# Questions a dehalogenase puts to a small binder

The target is 2-haloalkanoic acid dehalogenase from Staphylococcus, possibly a single domain of it. The binder is an 85-residue minibinder. Every structure and every binding effect described here is computed, not measured in a laboratory.

Target sequence: MYKVIVFDAYGTLFDTLSVKEKLNEFAGDKSEAVSKLWRNTQLKHTFLRQVMERYIPFDDITKQALEYALEQSKVPYNHQDINTIFDEYLKLNVFKEVPNALKSLMDLQKKLSVFSNGNMDMLDPVIENVGISDKLDSIISANDIKQYKPSPASYALILKYYPVKRDEVLFVSSNTWDITGAANFGFDTAWVNRNQNLFDKNGALPKITVQDLDELVHWLKLN

Starting binder sequence: MSEFEEAMFESFSKMIERLKISHPEISPEAFDKLREAVENALNDPKKVEKVKKLKEETLGGVESIQVEQLALMADDLIESIEKRL

Modelled complex:
Amino acid sequence: MYKVIVFDAYGTLFDTLSVKEKLNEFAGDKSEAVSKLWRNTQLKHTFLRQVMERYIPFDDITKQALEYALEQSKVPYNHQDINTIFDEYLKLNVFKEVPNALKSLMDLQKKLSVFSNGNMDMLDPVIENVGISDKLDSIISANDIKQYKPSPASYALILKYYPVKRDEVLFVSSNTWDITGAANFGFDTAWVNRNQNLFDKNGALPKITVQDLDELVHWLKLN
Amino acid sequence: MSEFEEAMFESFSKMIERLKISHPEISPEAFDKLREAVENALNDPKKVEKVKKLKEETLGGVESIQVEQLALMADDLIESIEKRL
């Protein structure tokens, strides 16, 4: 029986759609390509910084990845444009089912936490603005140890906050690499697959696959 | 020893071995003494003050993100050990 449910933030609880919409103002018809390149570059740099042991915080990675995506796509920009686009990360919405799903999980007496590569300056404004802070027992940032997911030290932060056994943690993420990392660390995992994607061919598979958090709540009520 | 302490000490120990190579300005013996002090304190929390002393002696004043990462792992282990006192 799980005592704590730990959620990834970006793409799992936080919907990044508004960032893409802001980007349209700068990139026009190139915005879809820039958005995709930006996200892939952000993730790649995060993994490389962890592997190289040359940590920089996630907001810096995010801004540098944006600069790269704009330049590679031949979209002109200045320094203020980077800050304007980046500030949208501080104003994200959650997916529509998230607040009610979190309340239902609280009603099942689960402690709920967020664990993210994002530094607290990125996470706090969103969680406060969307009104879910009263449903979360903690917010855990990989910045606390300056090591990124999927390193074992980063997932160990969850056990620092919650002195439970690894099999008493349910880790929830939409990101396949994060599911694989958490499963390798020893957590049970739930993959949130809103878009009917295939799971990655990269090792450890999720214990549970759901289409959204409402389905996760339903599964937990039956199990 | 808690599940957190086991996992973090594993990462800590692996990082010490990498830093022995990349940071020759710190003696391998100093790294080994720090790792042993942490291990001893995990088994006997009363020994945690030696960990704090050796952490400062070994890592203090070294300006490197990798040394900072090791220090942060040590700090989390110290905090966990102290909760058992």
């Amino acid at each position: 029986m799980y005592k704590v449910i730990v959620f990834d933030a970006y793409g799992t609880l936080f919907d990044t759609l508004s960032v893409k919409e802001k980007l349209n103002e700068f990139a026009g018809d190139k915005s879809e390509a820039v958005s995709k390149l930006w996200r892939n570059t952000q993730l790649k740099h995060t993994f490389l910084r962890q592997v190289m042991e040359r940590y920089i915080p996630f907001d810096d990675i995010t801004k540098q990845a944006l600069e790269y995506a704009l330049e590679q796509s031949k979209v002109p920009y200045n320094h203020q444009d980077i800050n304007t686009i980046f500030d949208e990360y501080l104003k994200l919405n959650v997916f529509k089912e998230v607040p009610n799903a979190l309340k239902s999980l609280m009603d099942l007496q689960k402690k709920l936490s967020v664990f993210s590569n994002g530094n607290m300056d990125m996470l706090d404004p969103v969680i406060e603005n969307v009104g879910i802070s009263d449903k979360l027992d903690s917010i855990i940032s990989a910045n606390d140890i300056k090591q990124y997911k999927p390193s074992p030290a980063s997932y160990a932060l969850i056990l620092k906050y919650y002195p439970v056994k690894r099999d008493e943690v349910l880790f929830v993420s939409s990101n396949t690499w994060d599911i694989t990392g958490a499963a390798n660390f020893g957590f049970d995992t739930a993959w949130v697959n809103r878009n009917q994607n295939l799971f990655d061919k990269n090792g450890a598979l999720p214990k549970i696959t759901v289409q959204d958090l409402d389905e996760l709540v339903h599964w937990l009520k039956l199990n | 020893m808690s599940e957190f302490e086991e996992a973090m000490f594993e990462s800590f120990s692996k990082m010490i071995e990498r830093l022995k190579i990349s940071h020759p300005e710190i003696s391998p013996e100093a790294f080994d003494k720090l790792r042993e002090a942490v291990e001893n304190a995990l088994n006997d929390p009363k020994k945690v003050e030696k960990v704090k002393k050796l952490k400062e002696e070994t890592l203090g004043g070294v300006e490197s993100i990798q040394v900072e990462q090791l220090a942060l792992m040590a700090d989390d282990l110290i905090e966990s050990i102290e909760k058992r006192l």

The starting design lays two of its helices, helix 1 and helix 4, on the target. Helix 1 runs F4, A7, M8 and S11 along a mostly greasy strip made by the target's I145, A153, A156, L159 and F185, with the chain of K160 alongside. Charged residues flank that strip: the binder's E3 pairs with the target's R166, and R18 pairs with E53. Helix 4 sets I65 on Y55 and L72 and M73 on I145, while E68 bridges to K146 and both D76 and E79 bridge to K160. Q69 hydrogen-bonds to the backbone of K146.

## Round 1: E3R/S11T/D76S/E79L

Problem: What happens when three acids and a small polar residue change together? In the parent, here the starting design, E3 packs on K165 and bridges to R166, S11 rests on A153, and D76 and E79 both bridge to K160.

Solution: This combination is predicted to diminish binding severely, and the parent stays. The model no longer places the binder on the target with confidence, so there are no new contacts to read. A likely factor is charge: the set removes three acids facing basic target residues and puts an arginine near R166. The round cannot say which mutation matters most.

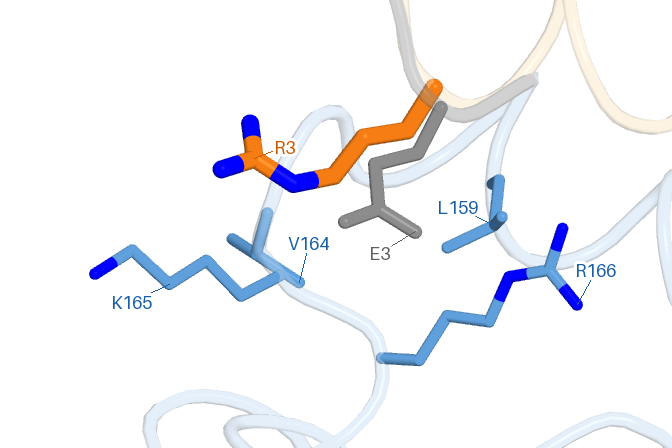
Close-up of E3R near the target's L159, V164, K165 and R166, with the old side chain gray, the new one orange and the target's residues blue. Each close-up shows one of several predicted models, with close polar atoms joined by dashes; the text counts only contacts that most of the models share.

## Round 2: S13A/M15K/K50E/D76T

Problem: Can helix 1 use a charge at position 15, and can helix 4 do without one at 76? M15 only grazes E53, while D76 packs on K160 and bridges to it. S13, on helix 1, and K50, on helix 3, have no steady contact with the target.

Solution: Predicted affinity rises, and all four mutations carry forward into a new parent. K15 now bridges to E53, and T76 still packs on K160 without the salt bridge. Q66 gains a hydrogen bond to the backbone of E53 and Q69 packs on K146, while M8 and M73 let go of I145. The new pairing of opposite charges at K15 probably helps, though the four mutations are not separated.

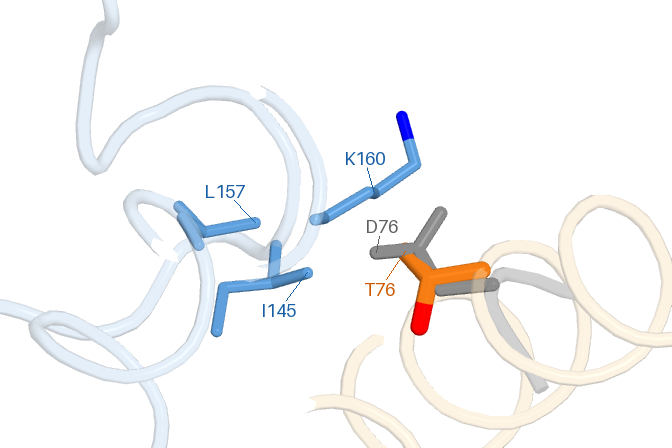
Close-up of D76T beside the target's I145, L157 and K160.

## Round 3: Q66H/Q69S/E79S

Problem: How replaceable are the polar side chains of helix 4? Q66 packs on E53 and hydrogen-bonds to its backbone, Q69 does the same at K146 and also touches Q147, and E79 bridges to K160.

Solution: A large predicted loss follows, and the parent is kept. No dependable placement of the binder remains, so the fate of each contact is unknown. Serine is shorter than either glutamine or glutamate and probably cannot span the same distances, but the round does not isolate 69 or 79 from Q66H.

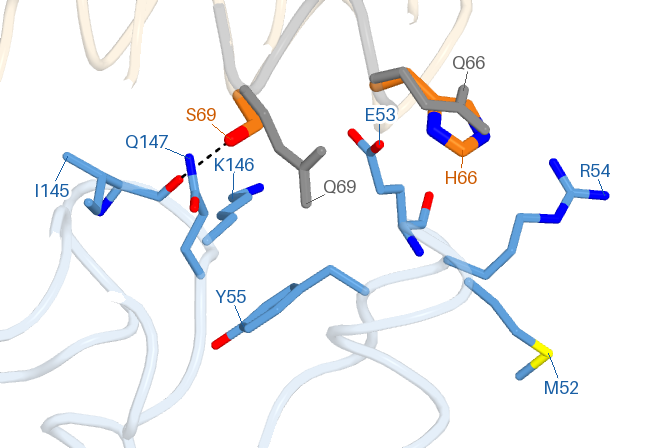
Close-up of Q69S and Q66H among the target's M52, E53, R54, Y55, I145, K146 and Q147.

## Round 4: S11M

Problem: Would a long, greasy side chain do more than a small polar one in the middle of helix 1? S11 packs on A153 of the target.

Solution: Predicted binding is essentially unchanged, and the parent stays in place. M11 keeps A153 and adds P152. The extra greasy contact may be offset by the cost of fitting a larger, flexible side chain.

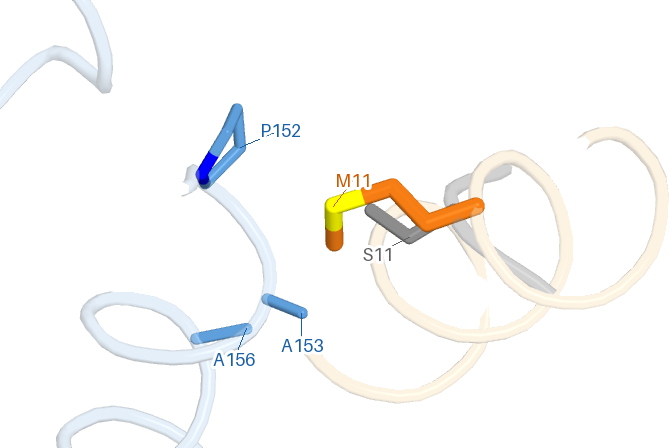
Close-up of S11M against the target's P152, A153 and A156.

## Round 5: A7V

Problem: Is there room for a slightly bigger side chain at position 7? A7, on helix 1, packs on F185.

Solution: The mutation is predicted to diminish binding, so alanine remains. V7 still touches F185 and also reaches A156, which shows that more contact need not mean a better design. The added bulk probably crowds a close approach between helix and target.

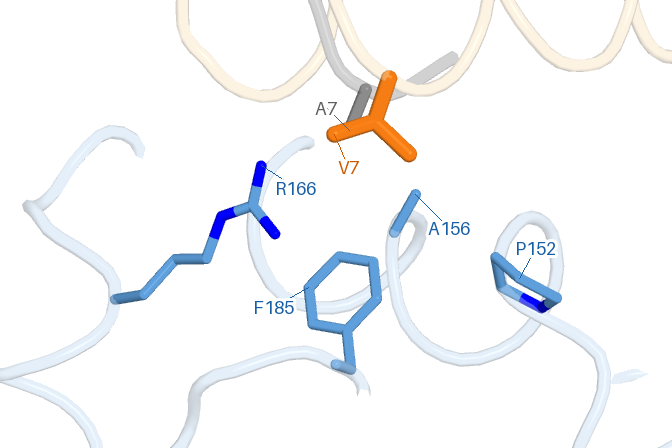
Close-up of A7V near the target's P152, A156, R166 and F185.

## Round 6: K15L/G61K/T76D

Problem: What if the charge leaves position 15 and returns to position 76? K15 bridges to E53, T76 packs on K160, and G61 sits in a loop with no steady target contact.

Solution: Predicted affinity falls, and the parent is retained. L15 scarcely meets E53, while D76 packs on K160 and regains a salt bridge with it. Losing the positive charge opposite E53 is a plausible cause, and the bridge at 76 does not make up the difference. G61K may contribute too.

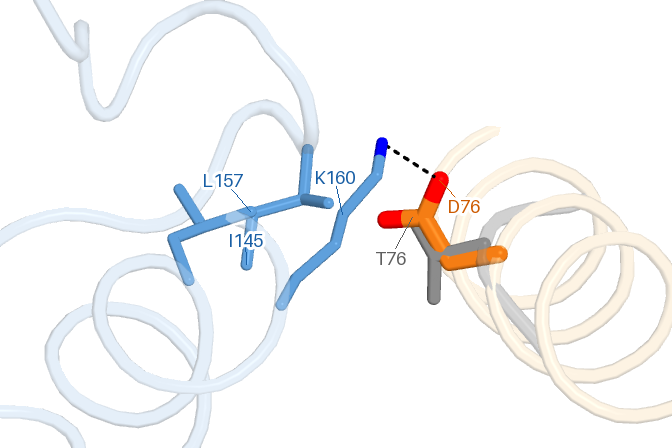
Close-up of T76D beside the target's I145, L157 and K160.

## Round 7: F4Y/I65A/E79R

Problem: Can the greasy anchors at the two ends of the interface be altered while the charge at 79 is reversed? F4 packs on A156, L159 and K160, I65 packs on Y55, and E79 bridges to K160.

Solution: The predicted loss is large, and none of the three is adopted. The binder has no trustworthy position in the model, which leaves the new contacts unknown. Placing arginine where glutamate faced K160 should create repulsion, but the smaller I65A side chain and the added hydroxyl of F4Y are equally unseparated suspects.

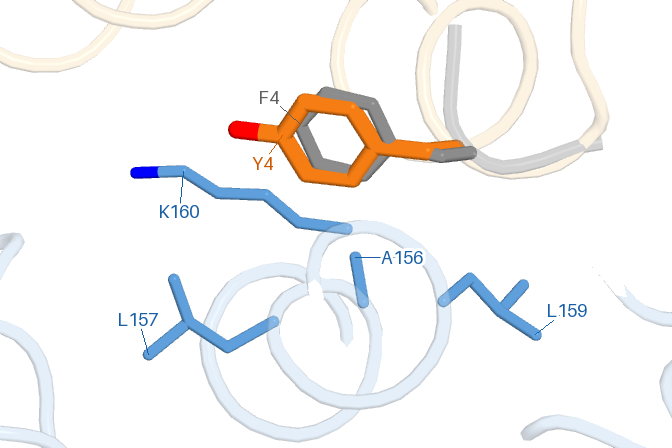
Close-up of F4Y near the target's A156, L157, L159 and K160.

## Round 8: R18E

Problem: What does the sign of the charge at position 18 do? R18, on helix 1, packs on E53 and forms a salt bridge with it.

Solution: Binding is predicted to weaken, and arginine stays. E18 leaves one negative charge close to another, where the parent has an attractive pair. Because this is a single mutation, the loss belongs to it, and like-charge repulsion is the natural inference.

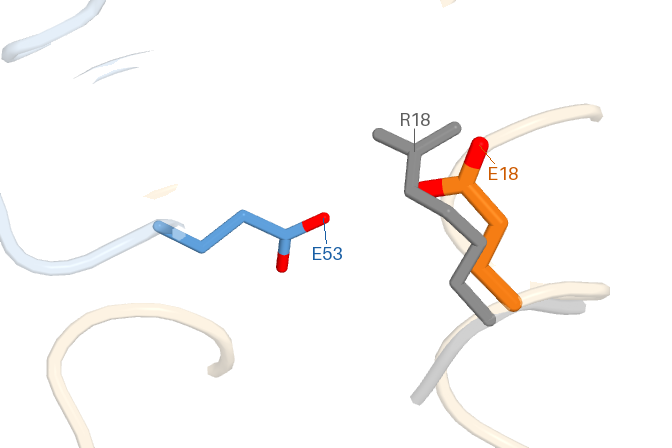
Close-up of R18E facing the target's E53.

## Round 9: D75N

Problem: Does a residue that misses the target still matter? D75 lies on helix 4 and has no steady contact with any target residue.

Solution: It does here: the mutation is predicted to boost binding, and N75 joins the parent. The new asparagine has no steady target contact either, so the contacts do not explain the gain. The change removes a negative charge, but how that helps is left open.

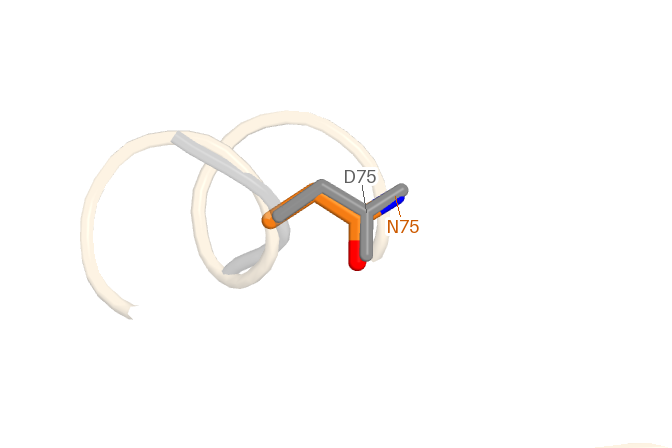
Close-up of D75N, with no target residue close enough to be drawn.

## Round 10: E3F/Q69N/L72W/E79D

Problem: How do aromatic side chains at 3 and 72 fare alongside shorter polar ones at 69 and 79? In the current parent, E3 packs on K165 and both bridges and hydrogen-bonds to R166. Q69 hydrogen-bonds to the backbone of K146 and packs on K146 and Q147, L72 packs on I145 and K146, and E79 bridges to K160.

Solution: Predicted affinity drops sharply, and the parent is unchanged. The model gives no reliable docking from which to read contacts. Phenylalanine cannot replace the charge that E3 offers R166, which may be part of the trouble, but blame cannot be divided among the four.

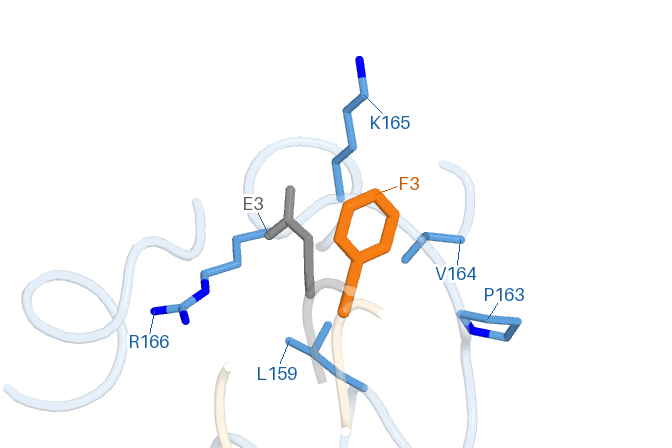
Close-up of E3F near the target's L159, P163, V164, K165 and R166.

## Round 11: A7L/E68D/L72I/E79R

Problem: Are changes of size and shape tolerated when one charge is also reversed? A7 packs on F185, E68 packs on K146 and bridges to it, L72 packs on I145 and K146, and E79 bridges to K160.

Solution: The set brings a large predicted loss, and all four original residues remain. Once more the complex is too uncertain to reveal new contacts. E79R again puts a positive charge where K160 had an acid partner, a likely liability, though the other three changes could also contribute.

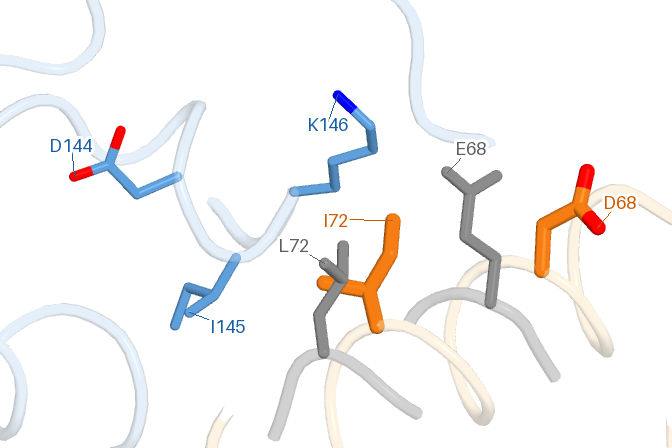
Close-up of L72I and E68D around the target's D144, I145 and K146.

## Round 12: K15M/V62I/T76L/L85Q

Problem: Can greasy contact stand in for polar chemistry at 15 and 76? K15 bridges to E53 and T76 packs on K160, while V62 and L85, both in loops, have no steady target contact.

Solution: The round is predicted to diminish binding, and the parent holds. L76 packs on I145 as well as K160, and M8 and M73 pack on I145 again, yet M15 hardly meets E53. The lost charge pairing at 15 probably outweighs the added greasy contact, but the mutations are not tested apart.

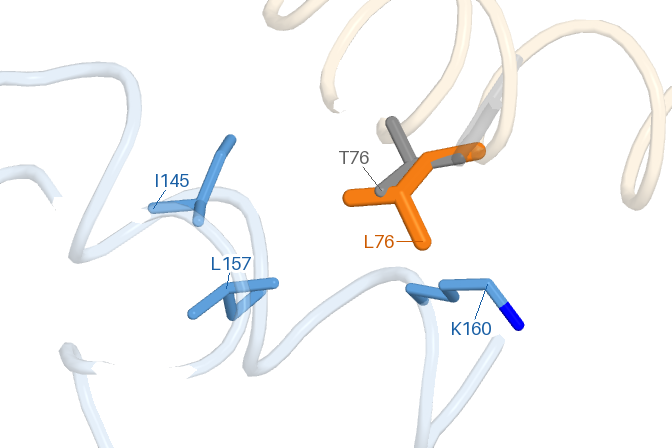
Close-up of T76L beside the target's I145, L157 and K160.

## Round 13: F4W/S11F/L72F/T76D

Problem: Will bulkier aromatic side chains fill this surface better? F4 packs on A156, L159 and K160, S11 on A153, L72 on I145 and K146, and T76 on K160.

Solution: A severe predicted loss results, and nothing is carried forward. The binder's placement becomes unreliable, so no replacement contacts can be described. Three enlarged side chains may be too much for the closely packed helices, although T76D changes at the same time.

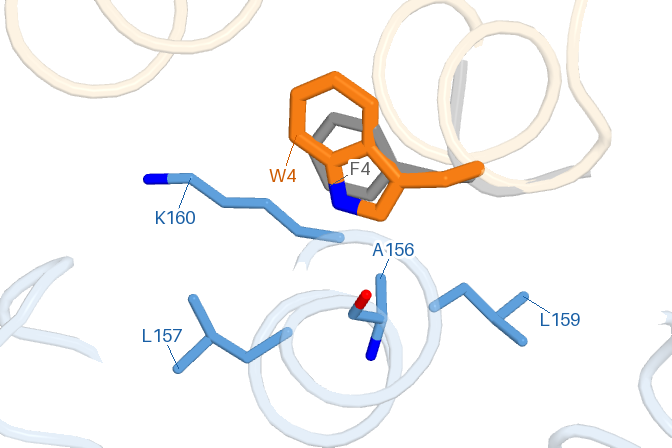
Close-up of F4W near the target's A156, L157, L159 and K160.

## Round 14: L19V/E63K/A74V

Problem: What can mutations away from the interface do? L19 on helix 1, E63 in a loop and A74 on helix 4 all lack steady target contacts.

Solution: They bring a predicted gain together, and all three enter the parent. V19, K63 and V74 have no steady contact with the target either. The contacts therefore offer no reason, and the gain cannot be assigned to any one of them.

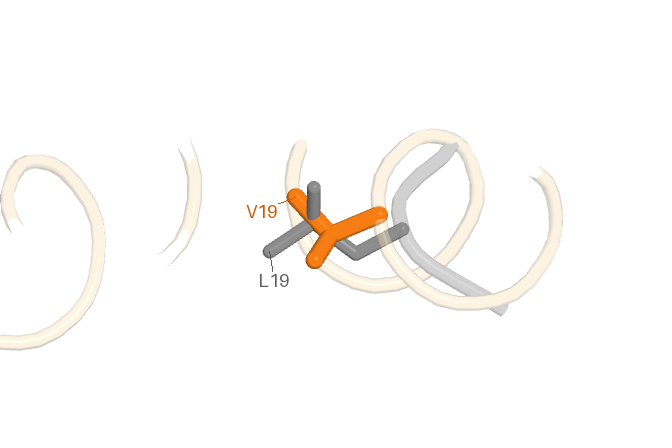
Close-up of L19V, with no target residue close enough to be drawn.

## Round 15: L72D

Problem: Would an acid at 72 profit from the nearby lysine? L72, on helix 4, packs on I145 and K146.

Solution: Predicted binding falls steeply, and leucine stays. D72 does bridge to K146 and still touches I145, but E68 loses both its packing and its salt bridge with K146. The likely lesson is that a charge suits this greasy spot poorly, and its new bridge merely replaces one the parent already had.

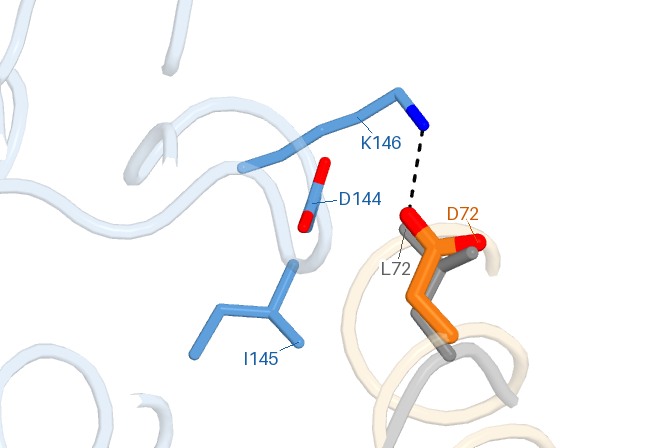
Close-up of L72D among the target's D144, I145 and K146.

## The design that stands

The best design is the parent from round 14, carrying S13A/M15K/K50E/D76T, D75N and L19V/E63K/A74V. Its predicted gain over the start is large, and its modelled interface is confident.

Final binder sequence: MSEFEEAMFESFAKKIERVKISHPEISPEAFDKLREAVENALNDPKKVEEVKKLKEETLGGVKSIQVEQLALMVNTLIESIEKRL

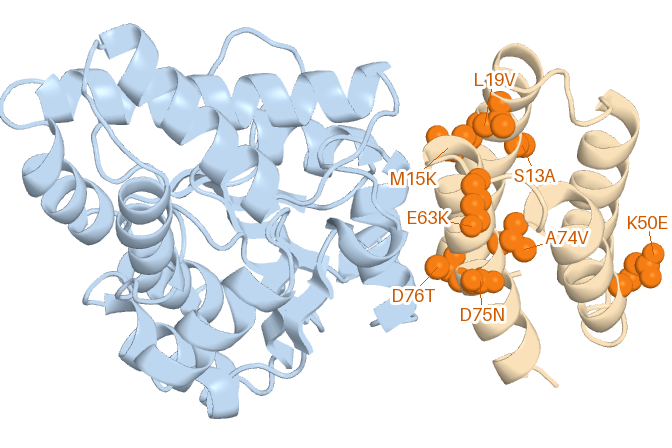
The whole final complex, with the target pale blue, the binder pale orange and the side chains that differ from the start shown as orange spheres.

## What this target wants from a binder

The predictions favor a greasy core with matched charges around it. On helix 1, F4 covers A156, L159 and K160, and A7 sits against F185. Position 7 should stay small, since valine alone lowers predicted binding. Position 11 is more forgiving: methionine is about as good as serine. On helix 4, I65 meets Y55 and L72 meets I145 and K146. An acid at 72 is clearly disfavored, while the larger or reshaped side chains tried there and at F4 appear only in failed combinations.

Around that core, the target's E53 favors positive partners. Reversing R18 alone is harmful, and K15 arrives in a better design and is missing from two worse ones, always in company. The basic residues R166, K146 and K160 are met by E3, E68 and E79. Every round that changes E3 or E79 fails badly, as does the one that shortens E68, but never in isolation, so keeping these acids is prudent rather than proven. The same caution covers Q69 and its hydrogen bond to the backbone of K146. At 76, threonine serves in the best design, and restoring the acid's bridge to K160 never accompanies a gain.

Above all, avoid like charges face to face, bulk at position 7 and a charge at 72, and do not judge a mutation by added contacts alone. Residues off the interface deserve trials too: D75N raises predicted affinity by itself, for reasons the contacts do not show.